# Minibinder variants against a bacterial AIG2-like protein

The target was a bacterial gamma-glutamylcyclotransferase AIG2-like domain-containing protein.

Target sequence: MNLAFYGTLRDRDILHHVVGESLEPYFVETRAVKGWACLRIVDQAYPLLRSDAAAVTTFDLYHETPEDCWRRLVDYEGDEYFPGELSIDGISYTVFLPENDLQPSPEEWSLETFQRRDKTQYLKDLL

Starting minibinder: QSVEEEVREYYDEYLNADDLEAGFKEFRRQLARLVYEKQDKLSAQERAEFFRILREGWQEFRREEARRFGRPSRRFF

Computed backbone of the complex, before any changes:
């Protein structure tokens, strides 16, 4: 299964905790992709993804990830996200997409800001 | 058996669980298993319809859960 991450799972500590193993053997590249906005959600540390022709979102791309990884990711995403599909350069990726009733803020979400402001508390809530 | 029929069977099985929160968790796991098993065997057009069917089943389950208990079924990460 090909996976693309745009949010908190781009943090390697969080990814390793969720999956329980290293996914580095399956890692292909980190890529900026036009046409997508990664936005903060009001009162949440995690983002949503929205189609936006003027925006750019950074994805971490993985190929041929194993099934037990997928099952753990599904449990982590809970009931707010479900699987969807995204095409990047003609390659199909599975992504976690939010429910439509999550309210975006005007602020872009970034991994650096999350790691500086939110990660410590976010990890405590996971553990 | 069609994807719609599989999703309906899982929906009916887990909506009748004694613990509906646990039932929803198992429903999600079965839909995620379908994604892993089937998506690579489908054309681009077939995958679009496949994901639509799964999303609708997921949303229907959440609406019924909320209807029975009068509260949102959301969890945060």
């Amino acid at each position: 299964m090909n996976l693309a991450f745009y949010g908190t799972l781009r943090d390697r500590d969080i990814l390793h905790h969720v999956v329980g193993e290293s996914l580095e053997p399956y890692f292909v590249e980190t890529r900026a992709v036009k046409g997508w906005a990664c936005l903060r959600i009001v009162d949440q540390a995690y983002p949503l993804l929205r189609s936006d022709a003027a925006a750019v979102t950074t994805f971490d791309l993985y190929h041929e990830t194993p099934e037990d990884c997928w099952r753990r990711l599904v449990d982590y995403e809970g009931d707010e996200y479900f699987p969807g599909e995204l095409s990047i350069d003609g390659i199909s990726y599975t992504v976690f997409l939010p429910e439509n009733d999550l309210q975006p803020s005007p602020e872009e979400w970034s991994l650096e800001t999350f790691q500086r402001r939110d990660k410590t508390q976010y990890l405590k809530d996971l553990l | 058996q069609s994807v719609e029929e599989e999703v309906r069977e899982y929906y009916d099985e887990y909506l009748n669980a004694d613990d509906l929160e646990a039932g929803f968790k198992e429903f999600r796991r079965q839909l995620a298993r379908l994604v892993y098993e089937k998506q690579d065997k489908l054309s681009a057009q077939e995958r679009a319809e496949f994901f639509r069917i799964l999303r609708e089943g997921w949303q229907e389950f959440r609406r019924e859960e909320a209807r029975r208990f009068g509260r949102p079924s959301r969890r945060f990460f």

All structures and binding effects here were computed, and only experiments could confirm them.

## R28E/R62E/F76M

R28E/R62E/F76M was predicted to impair binding severely relative to the starting design, leaving no reliable placement on the target. Binder R28 had rested against target G78 and D79, while binder R62 had formed a salt bridge and a backbone hydrogen bond with D79. Binder F76 had only grazed the surface. Glutamates beside this acidic loop plausibly turned attraction into repulsion.

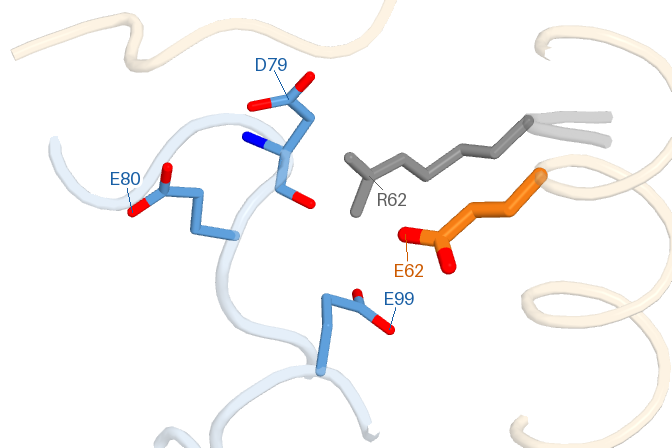
R62E near target D79, E80 and E99, with the old side chain gray, the new one orange and target residues blue. The close-ups each come from a single predicted structure, whose polar contacts are dashed; a bond that most other predictions lack is treated as absent in the text.

## R47F/S73Y

Predicted affinity was lower with R47F/S73Y. The phenylalanine still touched target E85 but could not keep the arginine's salt bridge, and the tyrosine found no lasting partner. Binder R29 also lost its salt bridge to target D75, so weaker charge pairing was a likely cause.

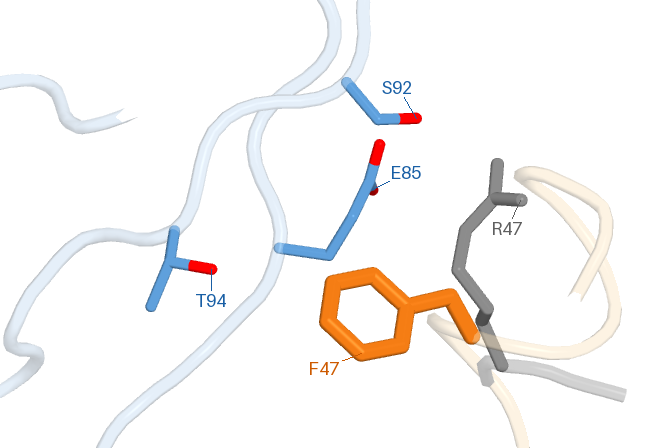
R47F with target E85, S92 and T94.

## R33K/V35Y/W58L

R33K/V35Y/W58L was computed to be highly unfavorable, and the complex became uncertain. Binder R33 had been peripheral, but V35 had sat against target W70 and P83, and W58 had covered target D79, Y81 and F82 while hydrogen bonding to E99. Tyrosine may have crowded the first site, and leucine may have underfilled the second.

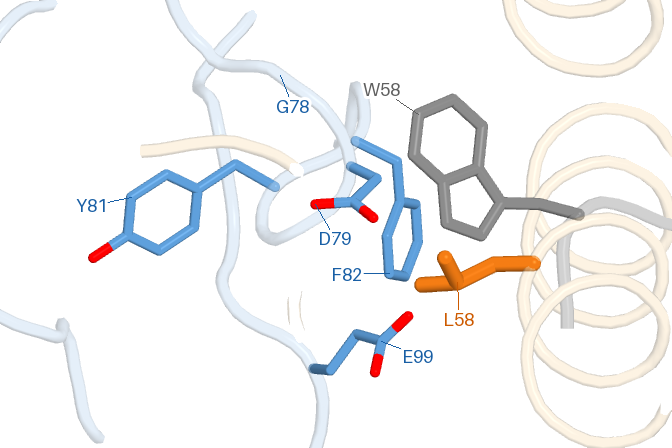
W58L laid onto the earlier pose, beside target D79, Y81, F82 and E99.

## F76M

On its own, F76M was predicted to be tolerated, without a gain, and the starting design stayed. The phenylalanine had only brushed target Y46 and E80, and methionine made no consistent contact. This pointed to the arginine replacements as the trouble in R28E/R62E/F76M.

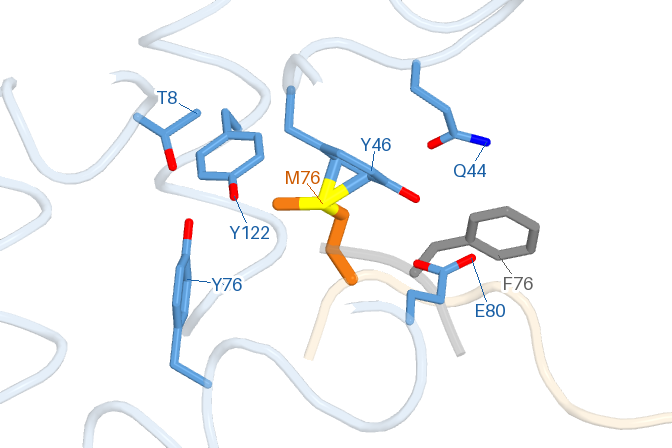
F76M near target Y46, Y76 and E80.

## Y36W/Q45E

Y36W/Q45E was expected to help and became the best design so far. In the binder's second helix, W36 kept the tyrosine's contacts with target M1, P66, E67 and W70 but gave up its hydrogen bond to the E67 backbone. Binder position 45 had no regular partner before or after. The larger ring may have covered this mostly nonpolar patch better, though neither replacement was tried alone.

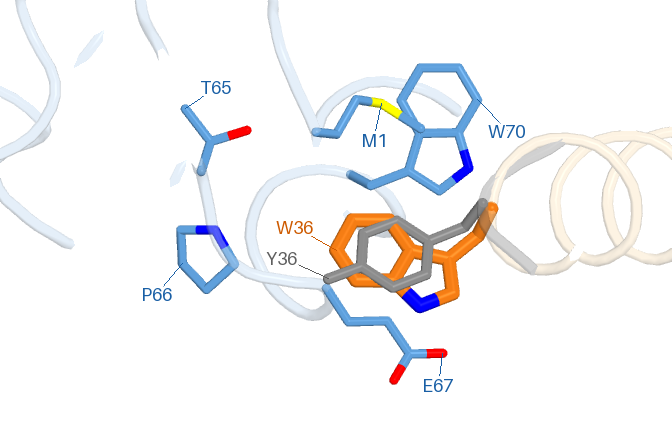
Y36W against target M1, P66, E67 and W70.

## W36K

W36K was predicted to be very damaging, with no dependable binding arrangement remaining. It removed the ring lying against target M1, P66, E67 and W70. Lysine might seem a match for E67, but the result suggested that this patch needed a broad aromatic surface more than a complementary charge.

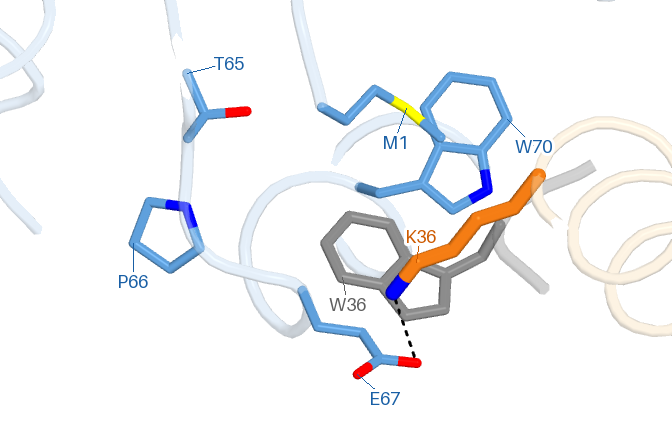
W36K with target M1, P66, E67 and W70.

## Q39E

Q39E lowered predicted affinity. Both side chains only skimmed target M1 and T94, and elsewhere binder R55 lost a hydrogen bond to target N100. The local contacts explained little, although extra negative charge near an acidic target could have been costly.

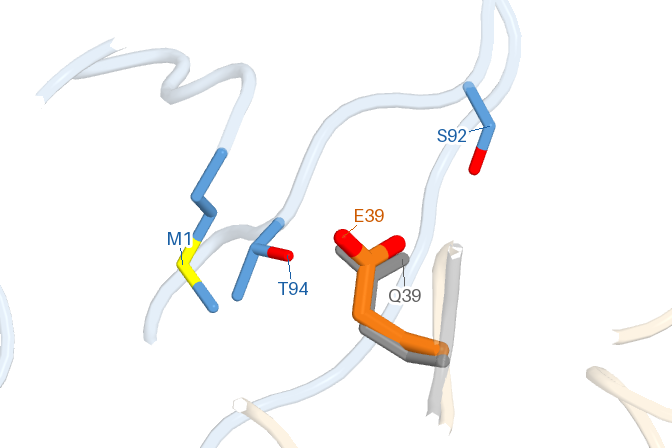
Q39E near target M1, S92 and T94.

## F24M

F24M was computed to be favorable and was carried forward. Methionine made less contact with target D79 than phenylalanine had, but the surrounding interface changed. Binder R28 and W58 gained hydrogen bonds to the backbones of target Y81 and D79, respectively, and binder R55 gained a salt bridge to target E99. Some contacts with target G78, Y81 and N100 disappeared. The more flexible side chain may have let its neighbors settle against the acidic loop.

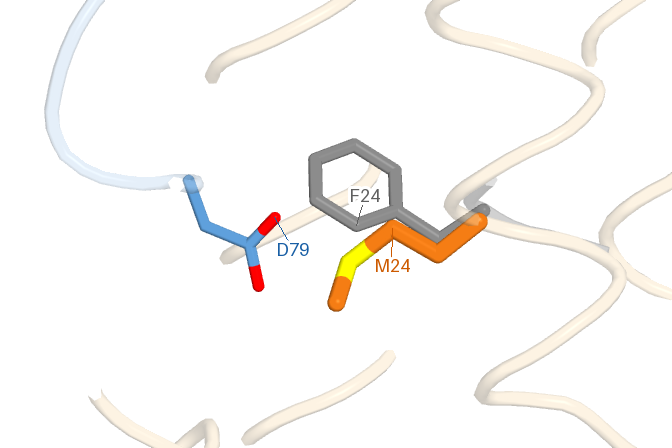
F24M beside target D79.

## A32G

Predicted affinity was essentially unchanged by A32G, which was not kept. Glycine preserved the backbone hydrogen bond to target W70 while losing alanine's nonpolar contacts with W70 and V74. The methyl group apparently offered little net benefit.

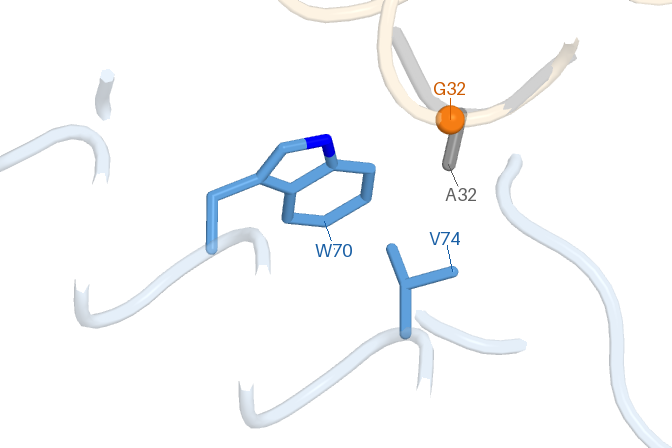
A32G facing target W70 and V74.

## A32L/R47Y/F77L

A32L/R47Y/F77L was expected to hurt. Binder L32 kept the existing contacts and reached target F82 and P83, while Y47 traded the salt bridge with target E85 for a hydrogen bond to T94. At the binder's tail, F77 had nestled against target Y46, Y76, E77, Y81 and Y122, whereas leucine had no stable hold. These losses may have outweighed the added contacts.

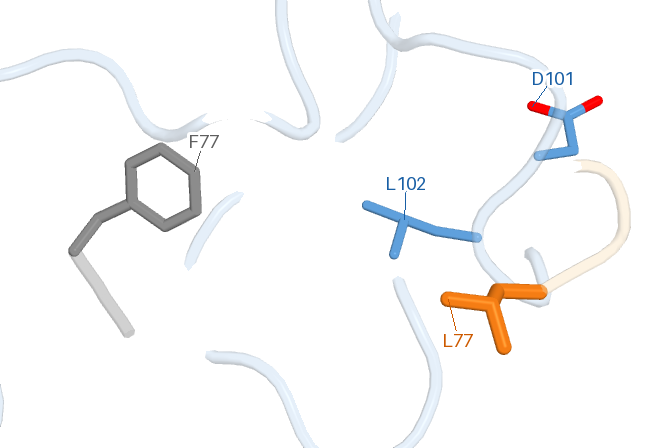
F77L near target D101 and L102, with the old binder laid onto the new pose.

## L54A/R75Q

Predicted affinity was much lower for L54A/R75Q. Alanine still touched target F82, though with less nonpolar surface to offer than leucine. In the binder's tail, R75 had contacted target G78 and made a backbone hydrogen bond to Y46, and glutamine kept neither. Thinner coverage of F82 or a looser, less positive tail could each have contributed.

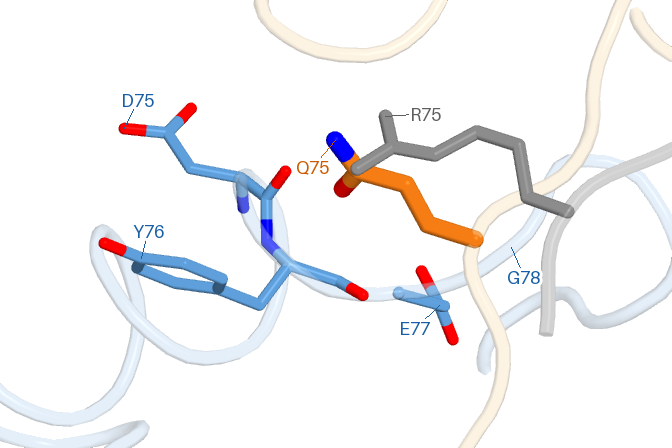
R75Q near target D75, Y76, E77 and G78.

## M24N/A32R/R55Y

M24N/A32R/R55Y was predicted to impair binding greatly and gave no trustworthy docked structure. Binder M24 had only light contact with target D79, but A32 had sat close against target W70 and V74, where arginine might not fit. Binder R55 had touched target F82, hydrogen bonded to the P98 backbone and paired with E99. Tyrosine could not supply that charge pairing.

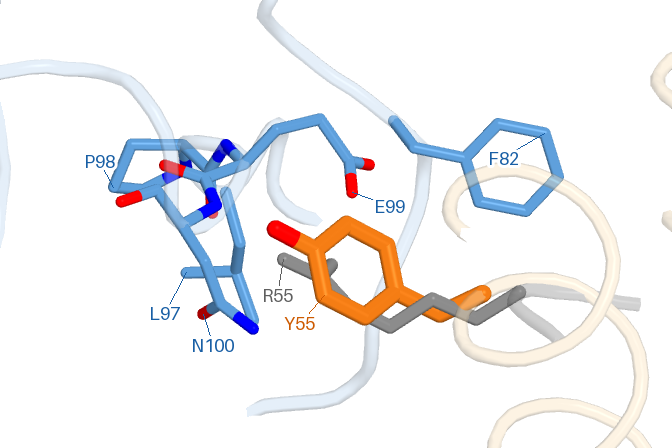
R55Y laid onto the earlier pose, near target F82, P98 and E99.

## R28N/L31Y/F51N

R28N/L31Y/F51N was computed to be strongly unfavorable, and the binder's position could not be resolved. Binder R28 had hydrogen bonded to the backbone of target V74, E77, G78 and Y81, a span probably beyond asparagine's reach. Binder L31 had leaned on target F82, and F51 had covered the target strand at P83, G84 and E85. Crowding from tyrosine or loss of the F51 ring may also have mattered.

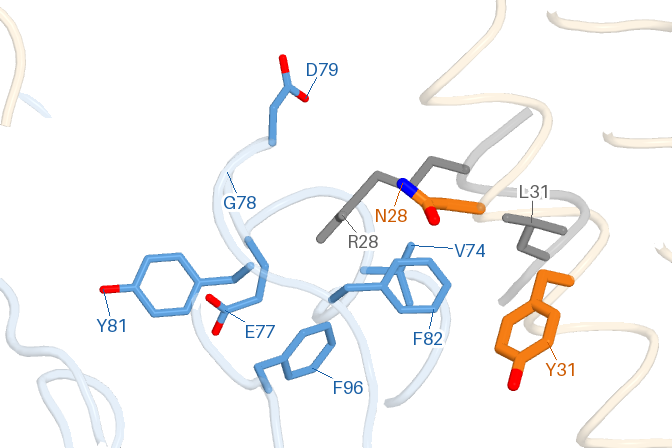
R28N and L31Y laid onto the earlier pose, near target V74, E77, G78, Y81 and F82.

## R47N/W58I/R75L

R47N/W58I/R75L was expected to hurt considerably. Binder N47 lacked the salt bridge to target E85, I58 kept target F82 but lost D79, and L75 gave up target Y46 and G78 for faint contacts with D79 and E99. The binder shifted, and its R28 lost much of its hold on the target backbone, suggesting that these anchors supported one another.

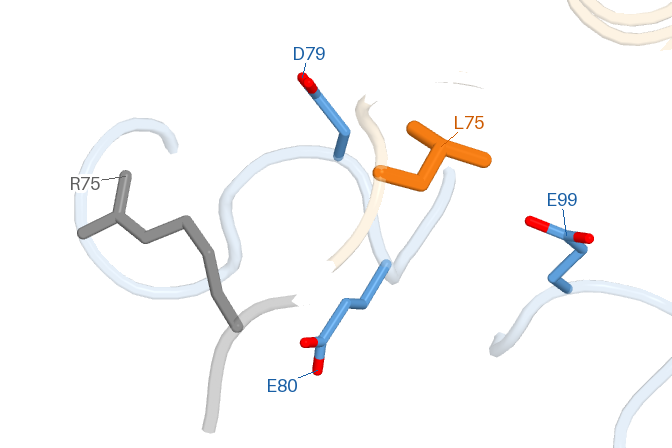
R75L near target D79, E80 and E99, with the old binder laid onto the new pose.

## V3I/A32G/Q39K

V3I/A32G/Q39K was predicted to be advantageous and became the best design so far. Binder position 3 stayed off the interface, G32 retained the backbone hydrogen bond to target W70, and K39 settled against target M1. Binder Q59 also took over a contact with target E99 from R62. Since A32G alone had been neutral and Q39E unfavorable in the predictions, lysine was a plausible contributor, but it was not isolated.

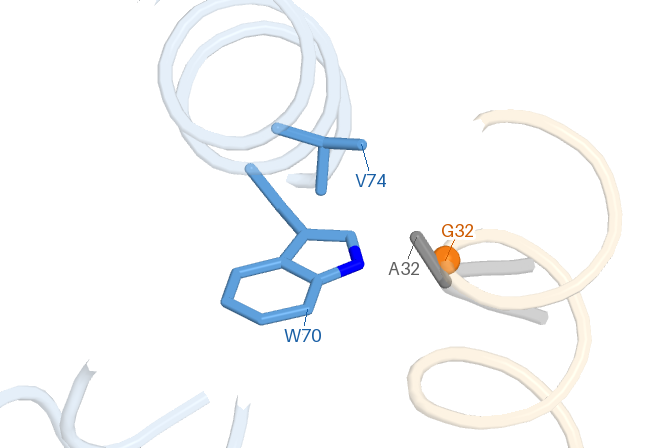
A32G beside target W70 and V74.

## R28Y/W36Y/E56D

Predicted affinity fell with R28Y/W36Y/E56D. Binder Y28 lay against target V74, G78, Y81 and F82 and kept backbone hydrogen bonds to G78 and Y81, but lost those to V74 and E77. Y36 restored the hydrogen bond to target E67, and position 56 remained without a partner. Losing arginine's charge or tryptophan's larger ring may have cost more than the new contacts returned.

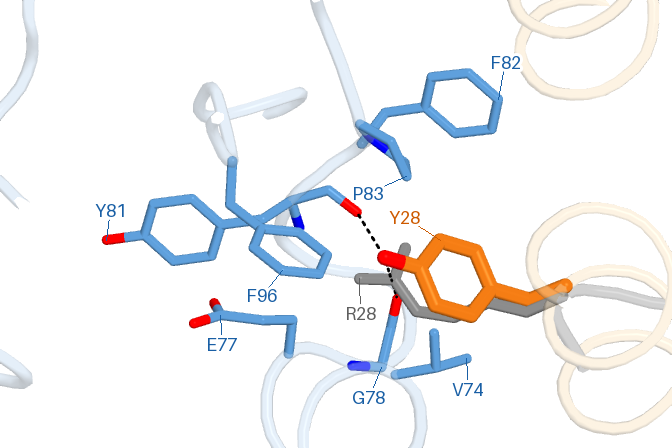
R28Y among target V74, E77, G78, Y81 and F82.

## R62G/F76Y

R62G/F76Y was predicted to be severely damaging. Glycine lost the arginine's contact and backbone hydrogen bond with target D79, along with its salt bridge to D101. Binder Y76 gained contact with target Y46 and E80, but R28 lost much of its hydrogen bonding. The missing arginine was the likelier cause, and glycine could also have loosened the binder's third helix.

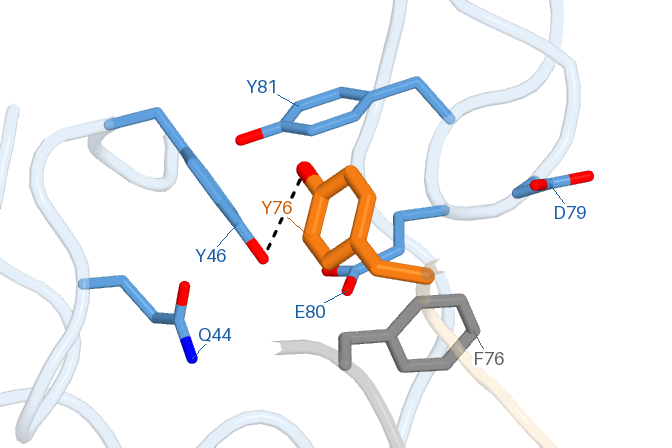
F76Y near target Y46, D79 and E80, with the old binder laid onto the new pose.

## What the predictions favored

The overall best design carried V3I/F24M/A32G/Y36W/Q39K/Q45E. Its predicted binding was far better than that of the start, and its interface was modelled with confidence.

Final sequence: QSIEEEVREYYDEYLNADDLEAGMKEFRRQLGRLVWEKKDKLSAEERAEFFRILREGWQEFRREEARRFGRPSRRFF

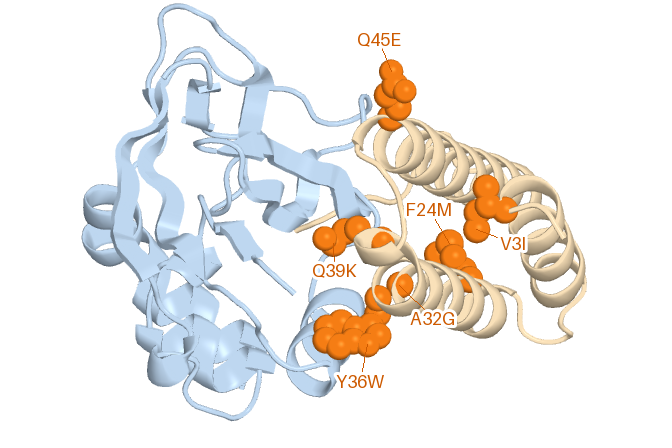
The final complex, with the target pale blue, the binder pale orange and side chains that differ from the start as orange spheres.

The predictions favored a nonpolar center bordered by positive charge. On the binder's second helix, that meant an aromatic residue at 36 for target M1, P66, E67 and W70, with V35 and a small residue at 32 beside target W70. Binder L31, L54 and W58 surrounded target F82, and F51 covered P83 to E85. Methionine was preferred to phenylalanine at binder position 24, and the best design had lysine at 39.

Around that center, the modelled interface used long, positive side chains: binder R28 for the target backbone from V74 to Y81, R29 for D75, R47 for E85, R55 for E99, and R62 for D79 and D101. Many of these positions were changed only in combination, and R29 never, so their individual weights remained uncertain.

The clearest things to avoid were lysine at binder position 36 and glutamate at 39. Combined variants also argued against replacing the interface arginines, including R75 in the tail, or shrinking F51, L54 and W58.